# Side-chain edits in a minibinder for a BLUF domain-containing protein

The target is a BLUF domain-containing protein from Nitrobacteraceae.

Target sequence: MFRIVYVSSAVEPFSEGELRQLLGEARSRNEACRVTGMLVYSQAKFLQALEGEPAAVASTFDRISADRRHRNVKTLQRGIFSDQLFGNWAMGFHSDLKAPGQISINSRISLDALDGLTALDFLRSCSRTQTG

Starting binder, the first parent sequence: QNLMLEILRLMRKEVLKRSPASKQRSMKTLRRMVLGEDKEPNDGELSDNEKVDKFFDRLERHLRQ

Predicted complex (target, then binder):
Amino acid sequence: MFRIVYVSSAVEPFSEGELRQLLGEARSRNEACRVTGMLVYSQAKFLQALEGEPAAVASTFDRISADRRHRNVKTLQRGIFSDQLFGNWAMGFHSDLKAPGQISINSRISLDALDGLTALDFLRSCSRTQTG
Amino acid sequence: QNLMLEILRLMRKEVLKRSPASKQRSMKTLRRMVLGEDKEPNDGELSDNEKVDKFFDRLERHLRQ
């Protein structure tokens, strides 16, 4: 099992609708290539973990890194791991944006302050609160 | 409802399992992420687990404001 954890900055802040579209596309591609993960968006920053077969994760990450809608992609962790931590979801998702009928991260937090170990703990905890 | 409070409750459980050095690193990083602070408090008489619990109590109070 291969995992990449990264943080990046949105070039322009995403709307709730743009995030919903991004998430739908990501879930569809991840299901097709058997990649799983967790994505968090807060204060125009992305934090994401991707897990799966090495070639699939690498290809997915290459596509994400080339996406013009964000910049300053910084890898916080990468490598081969025995345990899958995000396997329940093609892509789990939380954001600080409020949507009708959704629970959100209702706090101002700085995702780019995280190091690899703490980012992984944070994303794992986010995944455990994911309900759909 | 503030989802971050539930996330921090789960993170407390994980941090309590870490080595003393990892506990300190996690608290430093989370202090920056949640509070925007770099400075560590002087808790020299507290055990490592008591420091973690006091720290997470502070984070939760901050988020409830």

Every structure here, like every gain, loss or tie, is a computational estimate rather than a measurement.

## The binder's first two helices

Trial 1 is p.Met4Leu/p.Glu14Tyr/p.Leu30Ser/p.Arg32Val. In the binder, Met4 rests against target Ile105, Ile109 and Phe122, Glu14 forms salt bridges with target Arg124 and Arg128, Leu30 touches target Thr118, and Arg32 is peripheral. Set against the parent sequence, predicted binding is far inferior. No reliable pose emerges, and no single edit can be blamed.

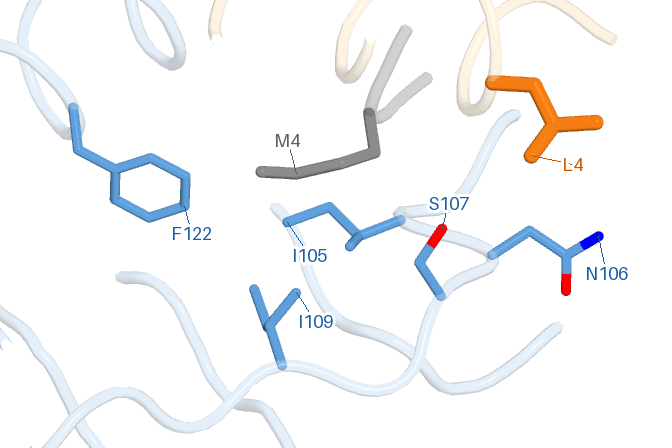
p.Met4Leu overlaid on the parent pose near target Ile105, Ile109 and Phe122, with the old side chain gray, the new one orange and target residues blue. Throughout, dashed lines are the polar contacts of just the one model drawn; the text goes by what most predictions agree on, which may be fewer bonds.

Trial 2, p.Ile7Tyr/p.Glu14Asp, replaces an isoleucine lying against target Ile105, Phe122 and Cys126 and shortens the salt-bridging glutamate. The computed verdict is a large loss, with no dependable structure. Tyrosine may crowd the patch, or aspartate may fall short of the target arginines.

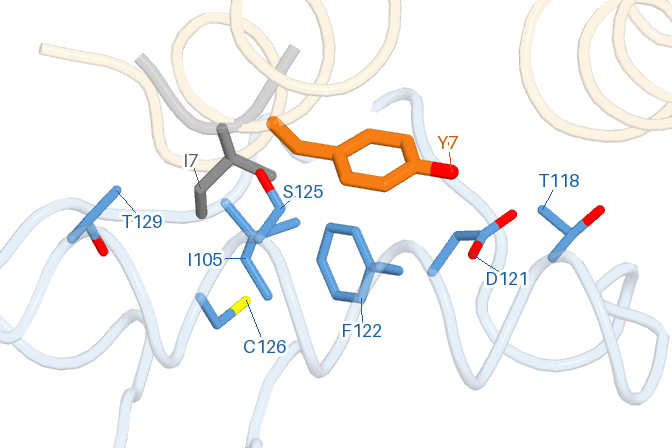
p.Ile7Tyr near target Ile105, Phe122 and Cys126.

Trial 3, p.Arg25Val, replaces an arginine paired with target Asp115. The modelled interface is much less stable, and the binder cannot be placed with confidence. Valine cannot form a salt bridge, which suggests that this charge pair matters.

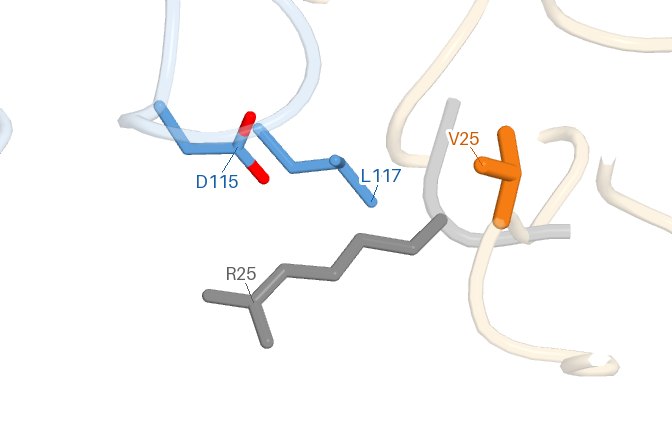
p.Arg25Val overlaid on the parent pose near target Asp115 and Leu117.

Trial 4, p.Leu30Ile, reshapes a side chain touching target Thr118. The bottom line is improved predicted binding, and the edit is kept. Binder Ile30 still touches that threonine, while binder Met33 trades packing against target Ser110 for Ile109. These small shifts do not clearly explain the gain.

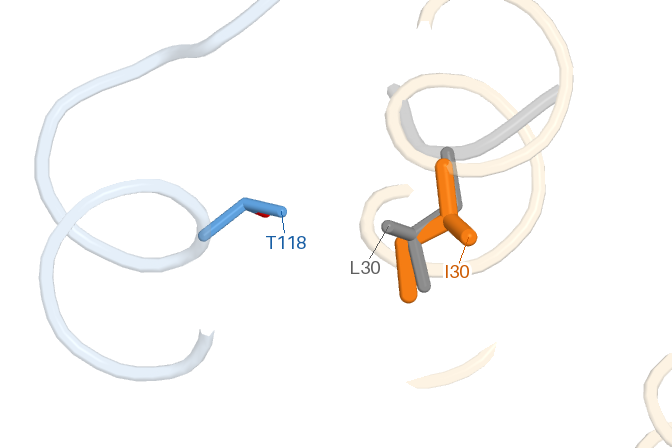
p.Leu30Ile beside target Thr118.

## Around target Phe122

Trial 5 is p.Glu6Gln/p.Met33Val. Binder Glu6 touches target Thr129, and binder Met33 nestles among target Ile109, Leu114 and Phe122, with a backbone hydrogen bond to target Ser110. Bearing both edits, the binder is predicted to bind much less strongly. Its pose is uncertain; valine may be too short, though the edits are not separated.

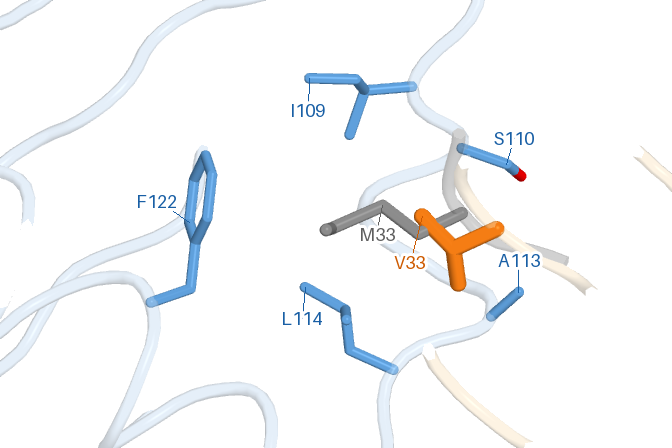
p.Met33Val near target Ile109, Leu114 and Phe122.

Trial 6, p.Met11Val, alters a residue lying across target Asp121 and Phe122. The prediction places it far below the parent sequence, without a trustworthy pose. A short, branched side chain probably lacks methionine's reach.

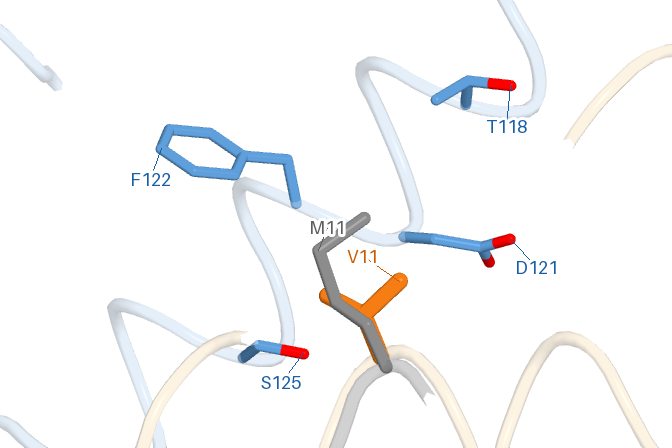
p.Met11Val near target Asp121 and Phe122.

Trial 7, p.Met33Arg, changes only the methionine among target Ile109, Leu114 and Phe122. Compared with the parent sequence, computed binding is far inferior, and no clear complex forms. Arginine has the length, but burying its charge among nonpolar residues is probably costly.

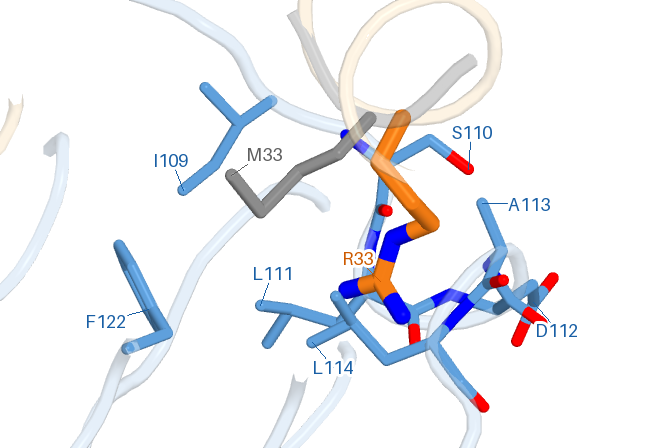
p.Met33Arg overlaid on the parent pose near target Ile109, Leu114 and Phe122.

Trial 8 is p.Ile7Thr/p.Leu63Ser. Binder Ile7 now contacts target Phe122, Ser125 and Cys126, while Leu63, on the binder's third helix, grazes target Ser107. The predicted verdict is a heavy loss, with the pose unresolved. Both edits remove nonpolar surface; position 7 is more involved at the interface, but its effect is not isolated.

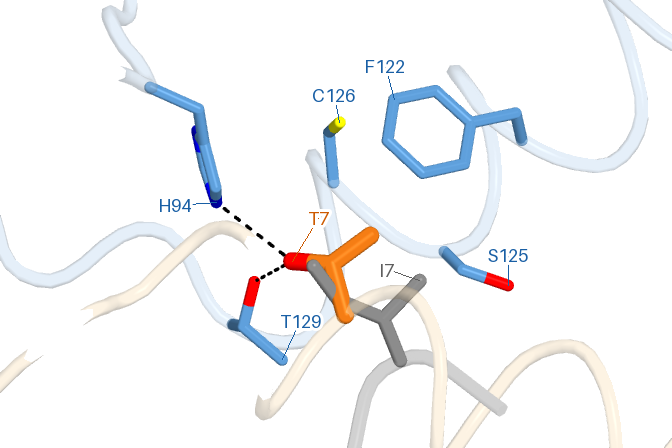
p.Ile7Thr near target Phe122, Ser125 and Cys126.

## Along the target helix from Leu114 to Phe122

Trial 9, p.Thr29Ser, removes a methyl group from a residue touching target Leu114 and Thr118. The modelled interface is more stable, and the edit carries forward. Binder Ser29 keeps both contacts and hydrogen-bonds to the backbone of target Asp115, although binder Glu14 loses its bridge to target Arg128. The smaller residue may orient its hydroxyl more freely.

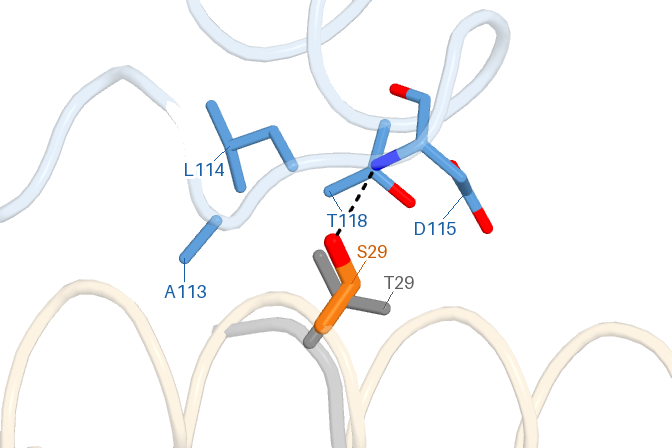
p.Thr29Ser near target Leu114, Asp115 and Thr118.

Trial 10, p.Met11Arg, puts a positive charge where methionine meets target Asp121 and Phe122. The upshot is much poorer predicted binding, with no credible pose. Despite the nearby aspartate, this position seems to need nonpolar packing.

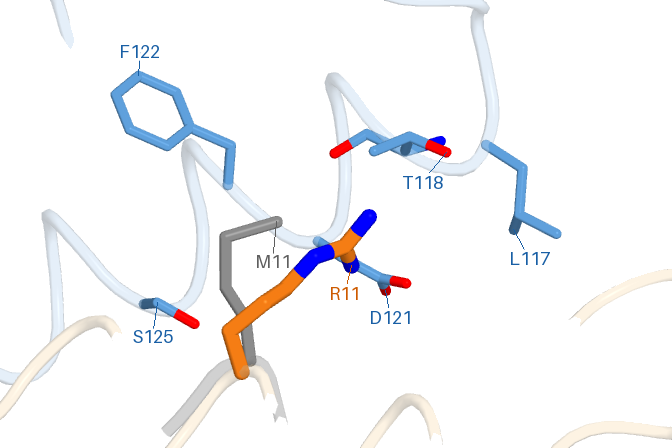
p.Met11Arg overlaid on the parent pose near target Asp121 and Phe122.

Trial 11 is p.Gln1Asn/p.Glu6His/p.Ser29Tyr/p.Ile30Phe. In the binder, Gln1 is marginal, Glu6 touches target Thr129, and Ser29 and Ile30 both meet target Thr118. With these edits, the binder is expected to bind far less strongly. Its placement is unreliable; adjacent aromatic rings might crowd the target helix, but the cause remains open.

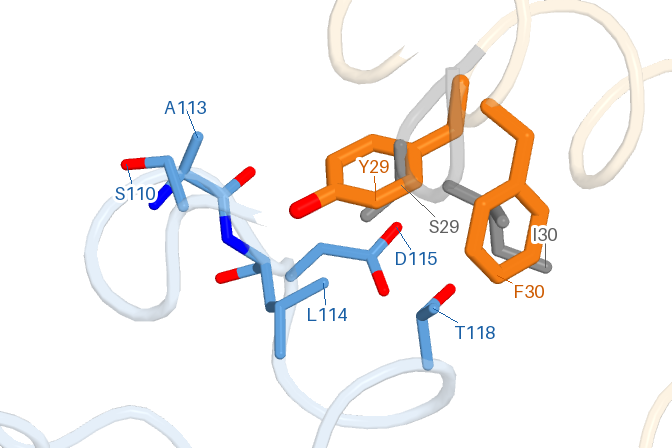
p.Ser29Tyr/p.Ile30Phe near target Leu114, Asp115 and Thr118.

Trial 12, p.Met33Phe, puts a ring where methionine contacts target Ile109, Leu114 and Phe122. The calculation ranks it far below the parent sequence. Phenylalanine retains those partners and the backbone bond to target Ser110, while binder Ser29 loses touch with target Leu114. The contacts hardly explain so large a drop; perhaps a rigid ring fits less well than a flexible chain.

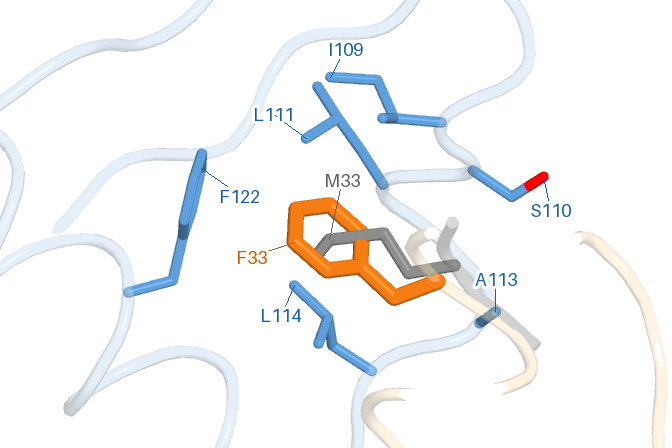
p.Met33Phe near target Ile109, Ser110, Leu114 and Phe122.

## The edges at target His94 and Leu117

Trial 13 is p.Leu3Val/p.Ser26Met. Binder Leu3 contacts target His94, Ile103, Ser104, Ile105 and Thr129, whereas binder Ser26 only brushes target Thr118. Against the parent sequence, predicted binding is superior, and both edits stay. Binder Val3 keeps most of that packing and has a backbone bond to target Ser104. Binder Met26 reaches target Leu117 and Asp121, while binder Arg18 loses its bridge to that aspartate. The added packing may help, but neither edit is tested alone.

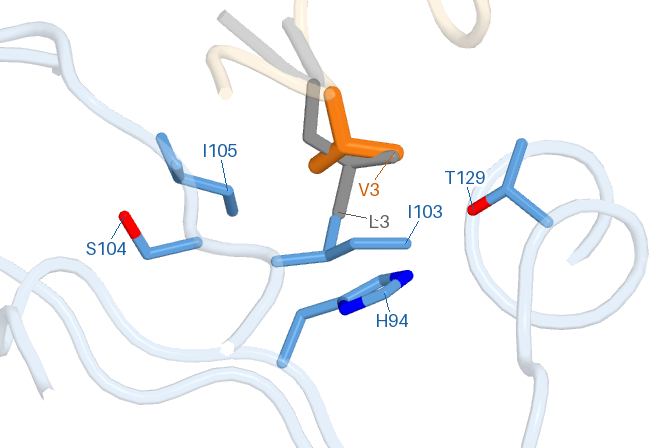
p.Leu3Val near target His94, Ile103, Ile105 and Thr129.

Trial 14, p.Ser22Glu, lengthens a residue that scarcely reaches target Leu117. The computed verdict is neutral, so the parent sequence stands. Glutamate now lies against that leucine, apparently too peripheral a contact to matter much.

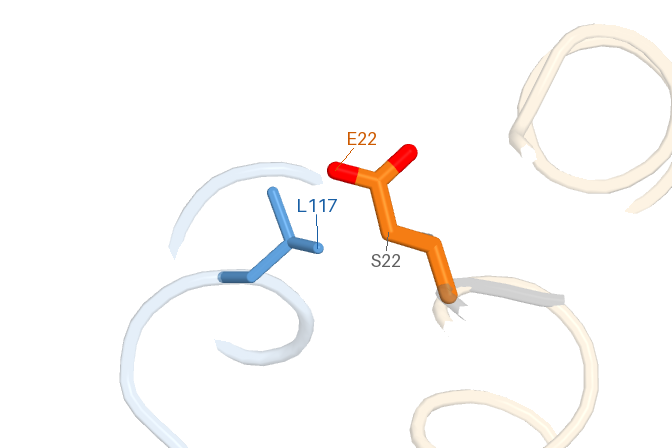
p.Ser22Glu beside target Leu117.

Trial 15 is p.Glu14Ser/p.Ser22Glu/p.Ile30Leu/p.Leu63Val. Binder Glu14 pairs with target Arg124 but also sits near the like-charged target Asp121. The other three residues lie by target Leu117, Thr118 and Ser107, respectively. The modelled interface is more stable, and all four edits are kept, restoring leucine at position 30. Binder Ser14 hydrogen-bonds to target Asp121, and the others each rest against their neighbor. Relief of charge repulsion is a plausible reason, though no variant isolates it.

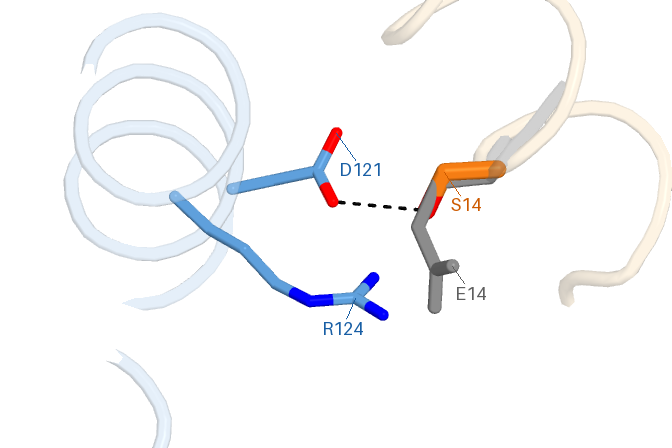
p.Glu14Ser near target Asp121 and Arg124.

## Target Thr118 and the adjoining nonpolar surface

Trial 16, p.Leu30Tyr, enlarges the residue on target Thr118. The bottom line is essentially unaffected predicted binding, and leucine stays. Tyrosine adds packing with target Leu114 and Asp121, plus hydrogen bonds to that aspartate and the target backbone. Losses elsewhere, including the bond from binder Ser29 to target Asp115, may offset these additions.

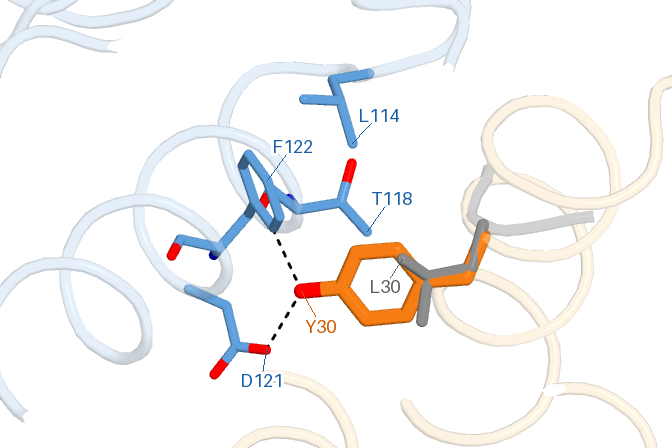
p.Leu30Tyr near target Leu114, Thr118, Asp121 and Phe122.

Trial 17 is p.Val3Tyr/p.Ser29Val/p.Met33Trp/p.Val63Ser. The old residues touch, in order, the target's patch around Ile103, its Asp115 backbone, its patch around Phe122, and its Ser107. So edited, the binder is predicted to bind much less strongly. The pose shifts: binder Tyr3 retains only target His94, and the hydrogen bonds from binder positions 3, 29 and 33 disappear. The larger rings may push the binder out of register.

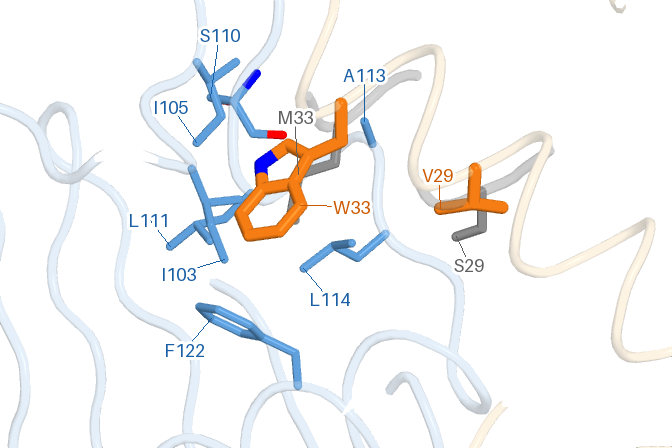
p.Ser29Val/p.Met33Trp near target Ile105, Leu111, Leu114 and Phe122.

Trial 18 is p.Asn2Met/p.Glu6Asp/p.Ile7Met/p.Met33Glu. In the binder, Asn2 hydrogen-bonds to target Asn106 and Ser107, Glu6 touches target Thr129, and Ile7 and Met33 both meet target Phe122. The prediction puts this variant far below the parent sequence, with no convincing pose. A charge at position 33 is one likely liability among several.

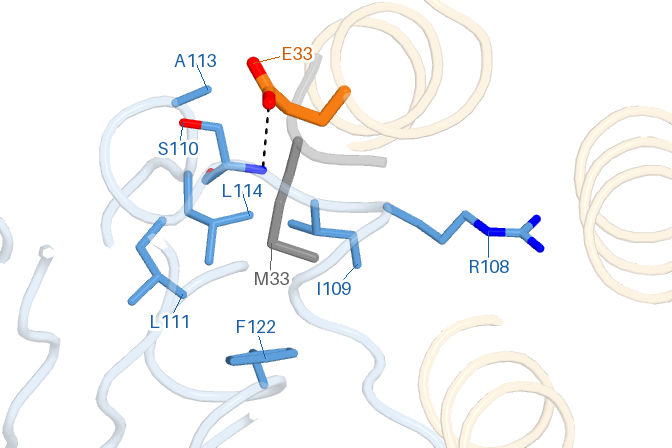
p.Met33Glu near target Ile109, Leu114 and Phe122.

## The whole interface

The best design comes from trial 15 and is predicted to bind far better than the start. It carries p.Leu3Val/p.Glu14Ser/p.Ser22Glu/p.Ser26Met/p.Thr29Ser/p.Leu63Val.

Final sequence: QNVMLEILRLMRKSVLKRSPAEKQRMMKSLRRMVLGEDKEPNDGELSDNEKVDKFFDRLERHVRQ

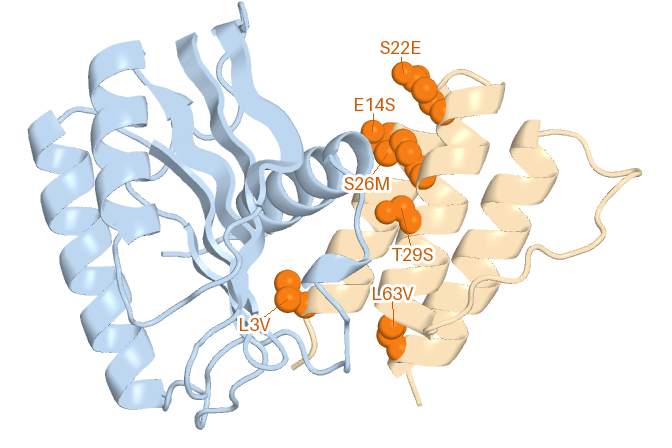
The final complex, with the target pale blue, the binder pale orange and side chains that differ from the start as orange spheres.

The predictions favor a nonpolar core of binder Met4, Ile7, Met11 and Met33 around target Phe122. The evidence is clearest at positions 11 and 33, where flexible, uncharged methionine beats every replacement tried; positions 4 and 7 change only in combinations.

Around this core, they favor binder Arg25 for its salt bridge to target Asp115 and a small hydroxyl side chain, Ser29, for that residue's backbone. Combined edits also support a compact nonpolar residue at binder position 3, a neutral polar one at 14 and methionine at 26. Position 22 accepts serine or glutamate, and position 30 accepts leucine, isoleucine or tyrosine, with isoleucine ahead of leucine in their one direct comparison.

The predictions argue against charging or shortening the methionines at 11 and 33, placing a ring at 33, or removing the charge at 25. They reward a close fit in the core more reliably than extra contacts around it.